# Designing a minibinder for an archaeal methyltransferase H

The target is a putative ribosomal RNA large subunit methyltransferase H from Archaea, possibly just one domain of it.

Target sequence: MPSPARVTVGRVIVHLDGNPKDSDISSIIRRYGERVRSRGISIEISGPKRGNKNYESELSRLPGRLVLLDSTGSSISSERFAEWLNSANLDNNPTNLAVGPPDGFSDEFKESADQLISLSDLTLTHEMAAALLMEQLYRASEIIRGSSYHRN

Starting binder, 80 residues: SSEEERRRREERAEEIYEKVREEHIDRLSEPLPPETEEAQELLFRALKRLFERNLKENGASEEDIERYLRLLQEEWDRRR

Predicted structure:
Amino acid sequence: MPSPARVTVGRVIVHLDGNPKDSDISSIIRRYGERVRSRGISIEISGPKRGNKNYESELSRLPGRLVLLDSTGSSISSERFAEWLNSANLDNNPTNLAVGPPDGFSDEFKESADQLISLSDLTLTHEMAAALLMEQLYRASEIIRGSSYHRN
Amino acid sequence: SSEEERRRREERAEEIYEKVREEHIDRLSEPLPPETEEAQELLFRALKRLFERNLKENGASEEDIERYLRLLQEEWDRRR
């Protein structure tokens, strides 16, 4: 019987700055999150439970690659995002994929990241960025599987 | 002129609409596993709110906002 520990932490870890407050957004993230958890993607939500720690400071201490969602990042098609996800799943190091805080990432922090990617040319709220990210990660994982689920 | 300003506002609203359609509606119109259908509806609902916000922030008239929200909804309804 396979150990639950082998699938508890994915090779791609999505980071959110706090729980979504919008109920539609929260439901979107949960529904897609459940579908991708066995596909190497997990979600970590930063909270104020440990005082006044800065979200960027916490992200900077994480092992592995740091990838930020930012409007100045590279625009990425579903096919290219699937290729990105596949490479991240094969990497020996974890990939930390972070959604920006409400006010966005600082310019200094963005310069320290390994990669910036963009999900939309629209001005996004941080909660909407999280929802779009989860949908696009789900779609990328379906492309990797080559699954007939896309047709059905 | 005020006519030129009106034209520019209308052009920006159309550009925002085309971005939403090209970036998101086309992608979401691909066939989906039945298990994700409700999530797609919730996402479209959230996307409509984001679209409306972008139109307002870019100075679209209330008439244009109503028109483009209706167009977006019609496009979504036709995807199946």

The site combines a helical face (Asp24 to Arg35, and Met128 to Glu142) with a loop (Leu119 to Thr125). The binder meets it with two helices and their connecting loop. All structures and binding outcomes here are computed, not measured. Mutations always refer to the binder, and each variant is built on the running best and compared with it.

## I16M and L43H

Binder Ile16 grazes target Leu122, while Leu43, in helix 2, rests on target Ile28, Ala131 and Glu135. The variant is far inferior by the score. Met16 finds no steady partner, and His43 shifts toward target Met128 and Leu132, keeping Glu135. A polar ring probably suits this largely hydrophobic patch poorly.

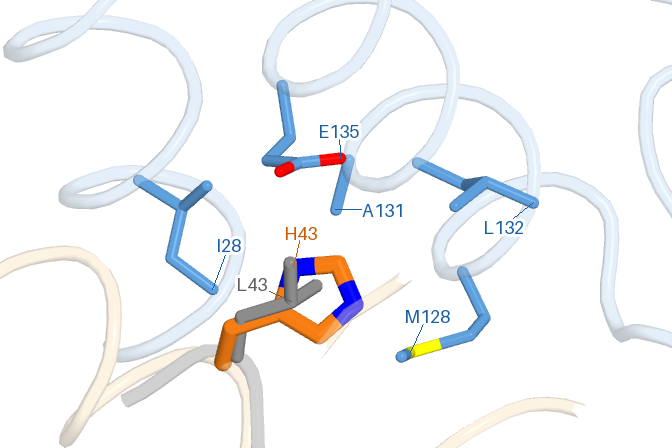
L43H beside target Ile28, Met128, Ala131, Leu132 and Glu135, with the old side chain gray, the new orange and target residues blue. Here and below, any dashes link polar atoms that lie close in one sampled model; some don't hold up in repeat predictions, and the text doesn't count them.

## E35W and T36G

Early in helix 2, Glu35 forms a salt bridge with target Arg35, and Thr36 touches target Tyr32 and Tyr138. This pair underperforms badly in silico. Trp35 spreads over target Arg31, Tyr32, Arg35 and Tyr138, but Gly36 holds nothing. Glycine's flexibility may also destabilize the helix.

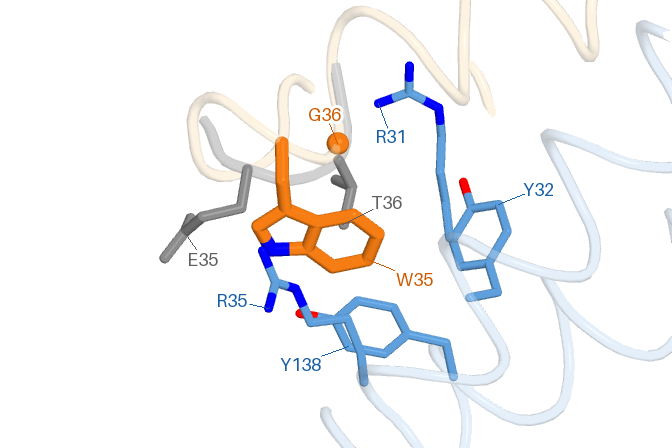
E35W and T36G with target Arg31, Tyr32, Arg35 and Tyr138.

## R27L and A39R

Arg27, in helix 1, pairs with target Glu135 and contacts Gln136 and Arg139; binder Ala39 sits against target Arg31 and Tyr32. These mutations are expected to reduce affinity sharply. Leu27 only brushes target Arg139, and Arg39 approaches target Arg35. Trading a salt bridge for repulsion plausibly explains the loss.

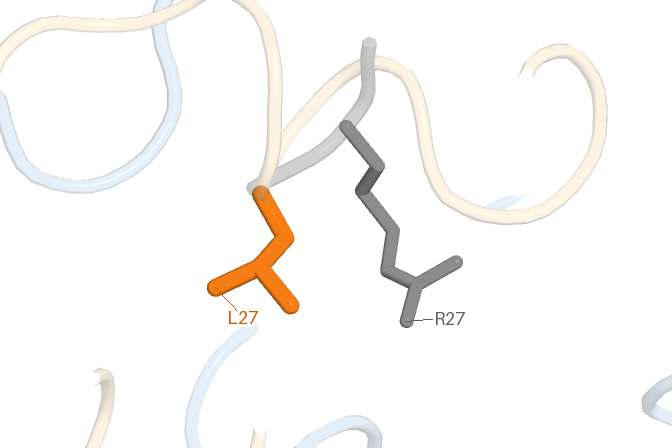
R27L, with the old binder overlaid on the new pose and no target residue near enough to draw.

## E38Y and L42N

In helix 2, Glu38 bridges to target Arg31 and Leu42 covers target Ile28. The result is inferior by the score. Tyr38 makes only glancing contact, while Asn42 keeps Ile28 and hydrogen-bonds to target Ser27. Tyrosine may fit poorly, or asparagine may weaken the helix.

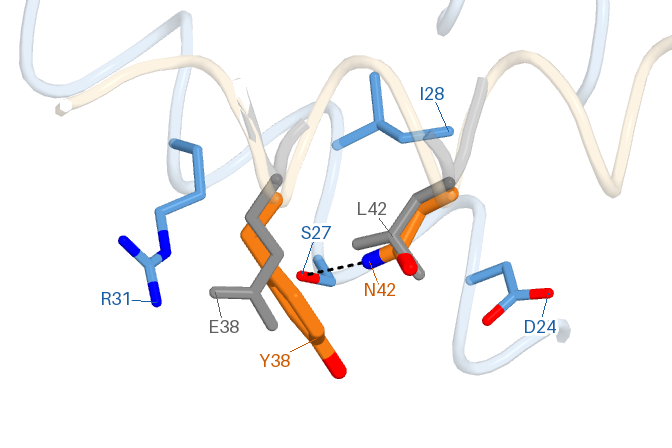
E38Y and L42N with target Asp24, Ser27, Ile28 and Arg31.

## L42K and R45M

Binder Leu42 lies on target Ile28, and Arg45, a turn later, pairs with target Asp24. Predicted affinity is essentially unchanged. Lys42 retains Ile28 and hydrogen-bonds to target Ser27, whereas Met45 has no lasting contact. The Arg45 bridge seems dispensable, unless the new bond compensates.

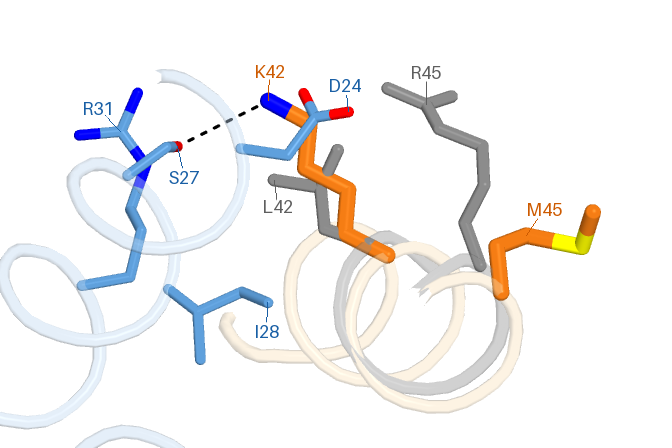
L42K and R45M with target Asp24, Ser27, Ile28 and Arg31.

## L42M and R53Q

Binder Leu42, over target Ile28, changes along with Arg53, which skims target Thr125. The variant ties in silico. Met42 reaches target Ser27, Ile28 and Arg31, while Gln53 loses touch. Position 42 apparently accepts several long side chains that cover Ile28.

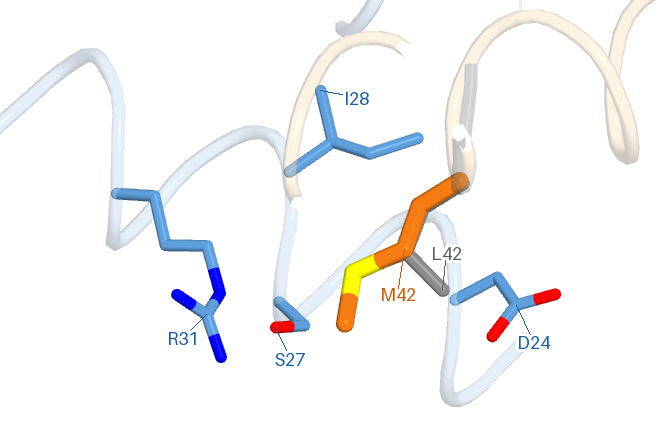
L42M with target Asp24, Ser27, Ile28 and Arg31.

## L32M and A39I

Leu32, in the binder's loop, grazes target Arg139, Tyr149 and His150; Ala39 faces target Arg31 and Tyr32. The variant outperforms in silico and becomes the running best. Met32 settles against target Tyr138, Arg139 and Glu142, and Ile39 adds target Ile28. Both probably fill underused space with nonpolar surface, though their contributions cannot be separated.

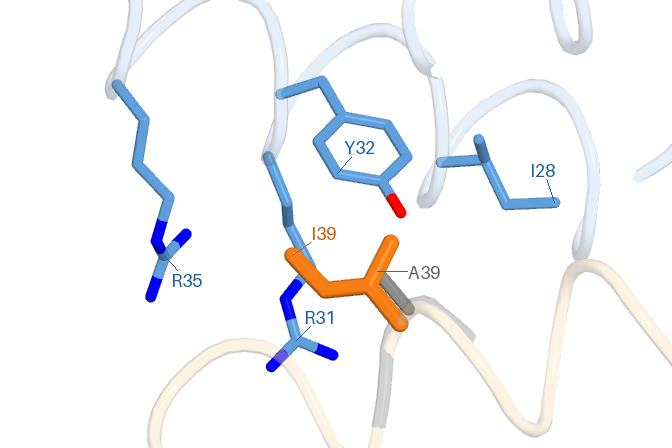
A39I with target Ile28, Arg31, Tyr32 and Arg35.

## E23V and L47F

Glu23, in helix 1, hydrogen-bonds to target Ser120 and the Asp121 backbone; binder Leu47 touches target Met128. A large drop in affinity is expected. Val23 scarcely reaches Ser120, and its side chain cannot hydrogen-bond. Phe47 adds target Leu132, but binder His24 loses that contact, suggesting crowding.

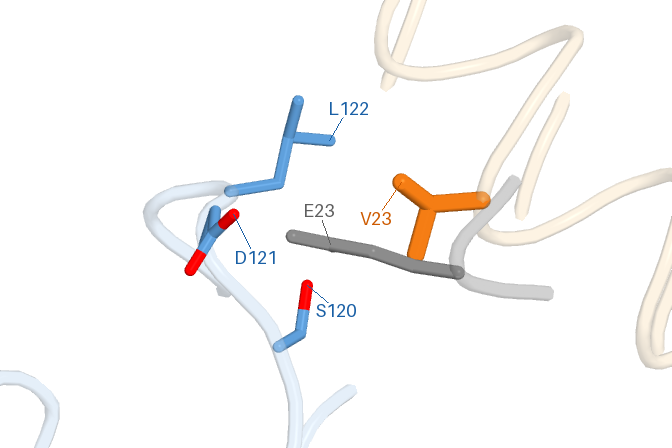
E23V with target Ser120, Asp121 and Leu122.

## L28P and E35D

Leu28, late in helix 1, leans on target Glu135, while binder Glu35 now barely meets target Arg35. By the score, this variant is greatly inferior. Asp35 makes a backbone hydrogen bond with Arg35, but Pro28 loses contact, and neighboring Arg27 packs less against the target. Proline likely distorts the helix.

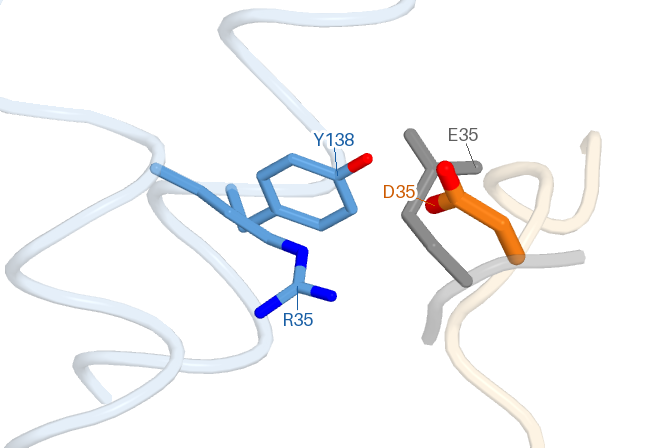
E35D with target Arg35 and Tyr138.

## K19I and E23Q

Lys19, in helix 1, lies against target Asp121 and Leu122. Binder Glu23 bonds to that loop, close to Asp121's like charge. The pair is expected to enhance affinity and is carried forward. Ile19 keeps the same partners, and Gln23 hydrogen-bonds to Asp121's side chain and backbone. Better hydrophobic cover for Leu122, relief of repulsion, or both may be responsible.

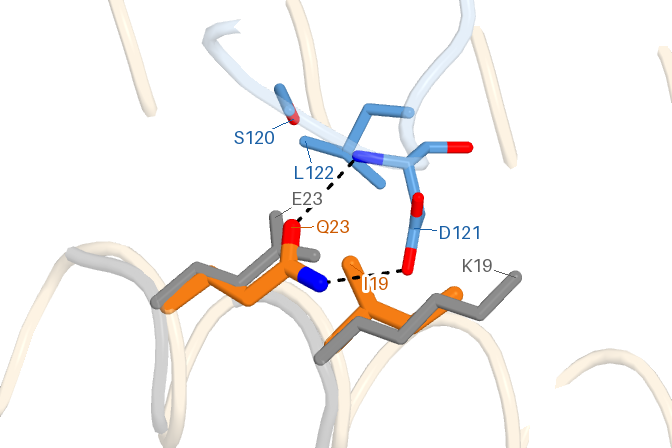
K19I and E23Q with target Ser120, Asp121 and Leu122.

## E38H and E57T

Binder Glu38 pairs with target Arg31, and Glu57, further along helix 2, brushes target Thr123. The score barely moves. His38 only grazes Arg31, and Thr57 has no stable partner. Losing this bridge appears cheap, so it probably does not explain the E38Y/L42N result alone.

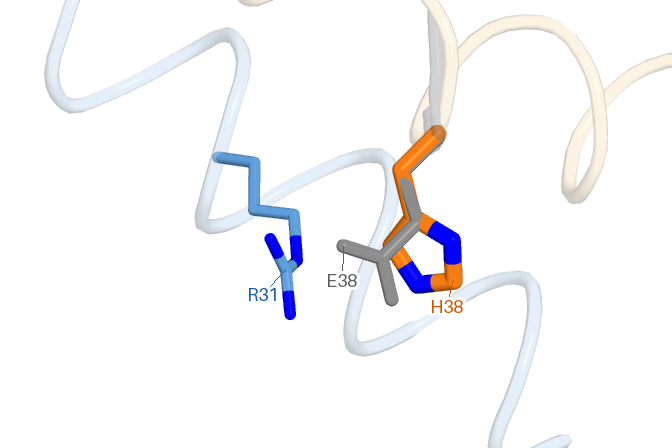
E38H with target Arg31.

## H24I and I39W

Binder His24 hydrogen-bonds to target Ser120 and touches Leu132; Ile39 nestles among target Ile28, Arg31, Tyr32 and Arg35. This combination underperforms in silico. Ile24 contacts Ser120 and Leu122 without the hydrogen bond, Trp39 misses Ile28, and binder Arg27 loses its bridge to target Glu135. Tryptophan may be too bulky, or histidine's polar contact may matter.

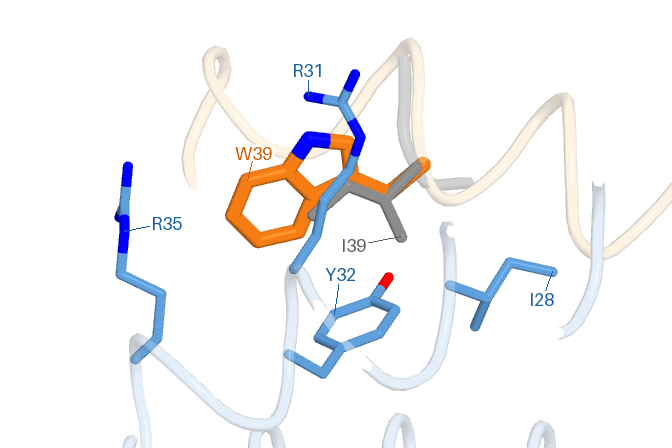
I39W with target Ile28, Arg31, Tyr32 and Arg35.

## Q23R and A46I

Binder Gln23 hydrogen-bonds to target Asp121, and Ala46, in helix 2, abuts target Met128. The mutations are expected to reduce affinity. Arg23 leaves Asp121 despite their opposite charges. Ile46 adds target Ile25, but binder Leu47 loses Met128 and Arg49 loses target Asp24. Both replacements may be too large.

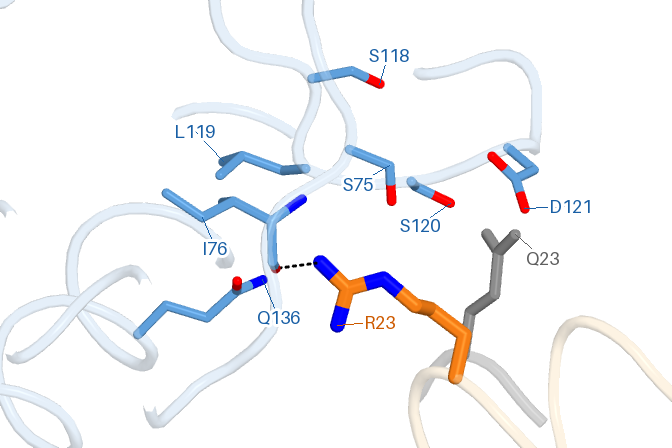
Q23R with target Ser75, Ile76, Ser118, Leu119, Ser120, Asp121 and Gln136.

## Q23E and E35D

Binder Gln23, bonded to target Asp121, reverts to glutamate, and Glu35, grazing target Arg35, is shortened. The variant performs about equally in silico. Glu23 regains its bond to target Ser120, and Asp35 bridges to Arg35. Unless these effects cancel, this suggests that K19I drove the earlier gain and L28P the earlier loss.

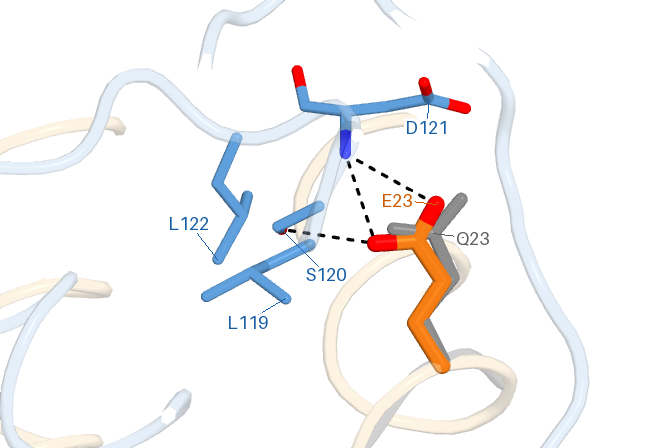
Q23E with target Leu119, Ser120, Asp121 and Leu122.

## V20R and L43I

Val20, in helix 1, touches target Leu122, and binder Leu43 rests on target Ile28 and Glu135. Here the variant is far inferior by the score. Arg20 hydrogen-bonds to target Ser120 and the Thr123 backbone, while binder His24 loses Ser120. Ile43 keeps its partners and adds target Tyr32. Arginine may displace His24, but the contacts hardly explain so large a loss.

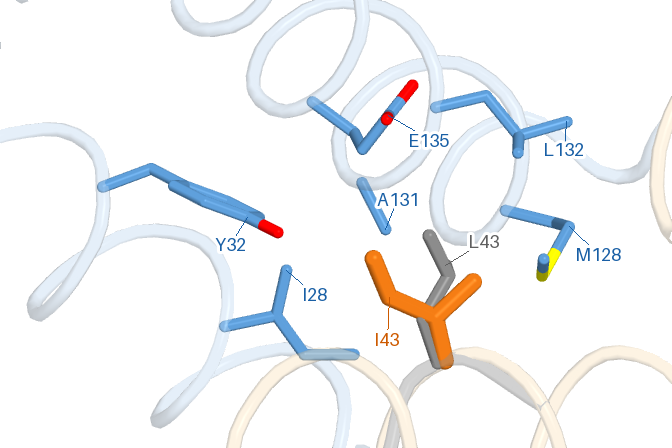
L43I with target Ile28, Tyr32, Met128, Ala131, Leu132 and Glu135.

## A46F and R49H

Binder Ala46 sits against target Met128, while Arg49 bridges to target Asp22 and Asp24. Reduced affinity is expected. Phe46 contacts target Ile25, Ile28, Met128, Ala131 and Leu132, yet binder Ile39 and Leu47 lose their hold on Ile28 and Met128. His49 exchanges the bridges for contact with Met128. Crowding, lost charge pairing, or both could be the cause.

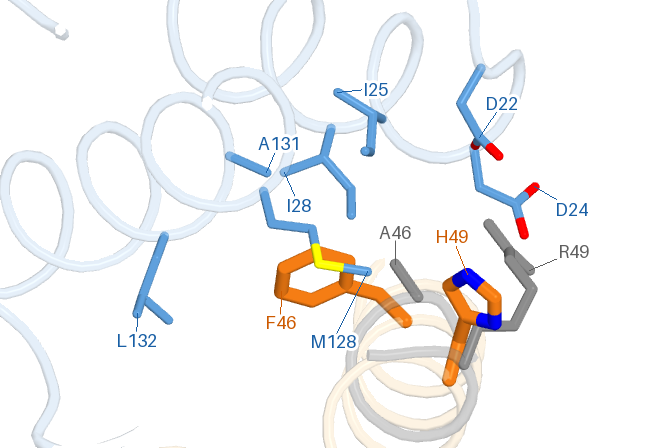
A46F and R49H with target Asp22, Asp24, Ile25, Ile28, Met128, Ala131 and Leu132.

## The final design

The overall best carries K19I, E23Q, L32M and A39I. It outperforms the start in silico, and its interface is predicted with confidence.

Final sequence: SSEEERRRREERAEEIYEIVREQHIDRLSEPMPPETEEIQELLFRALKRLFERNLKENGASEEDIERYLRLLQEEWDRRR

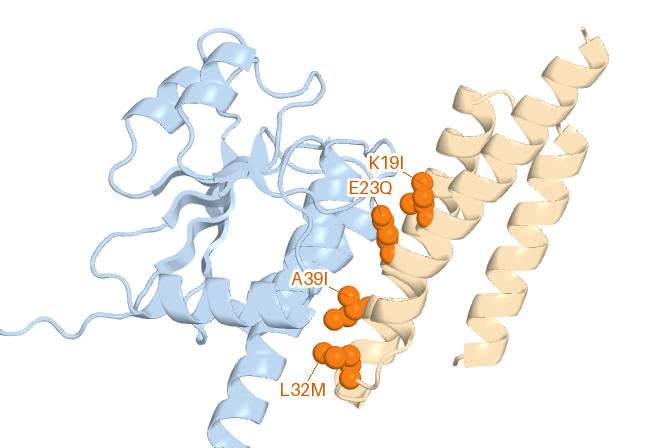
The whole final complex, with the target pale blue, the binder pale orange and side chains differing from the start as orange spheres.

## What this target wants

The predictions favor a closely fitted hydrophobic center, although paired mutations leave individual preferences tentative. Binder Ile39, Leu43, Ala46, Leu47 and Leu50 cover the surface around target Ile28 and Met128. Ile19 and Val20 cover target Leu122, and Met32 lies against target Tyr138.

Around this center, the predictions favor glutamine or glutamate at binder position 23, with His24 and Asn54 also hydrogen-bonding to the target loop. They support keeping Arg27 opposite target Glu135 and Arg49 opposite target Asp22 and Asp24. Binder positions 38, 42, 45, 53 and 57 tolerate some substitutions, and position 35 accepts either acid.

They disfavor proline or glycine in the contacting helices, arginine at 20, 23 or 39, replacing Leu43, and added bulk at 46 or 47. Large aromatics at the center gain contacts in places, yet those variants still underperform in silico.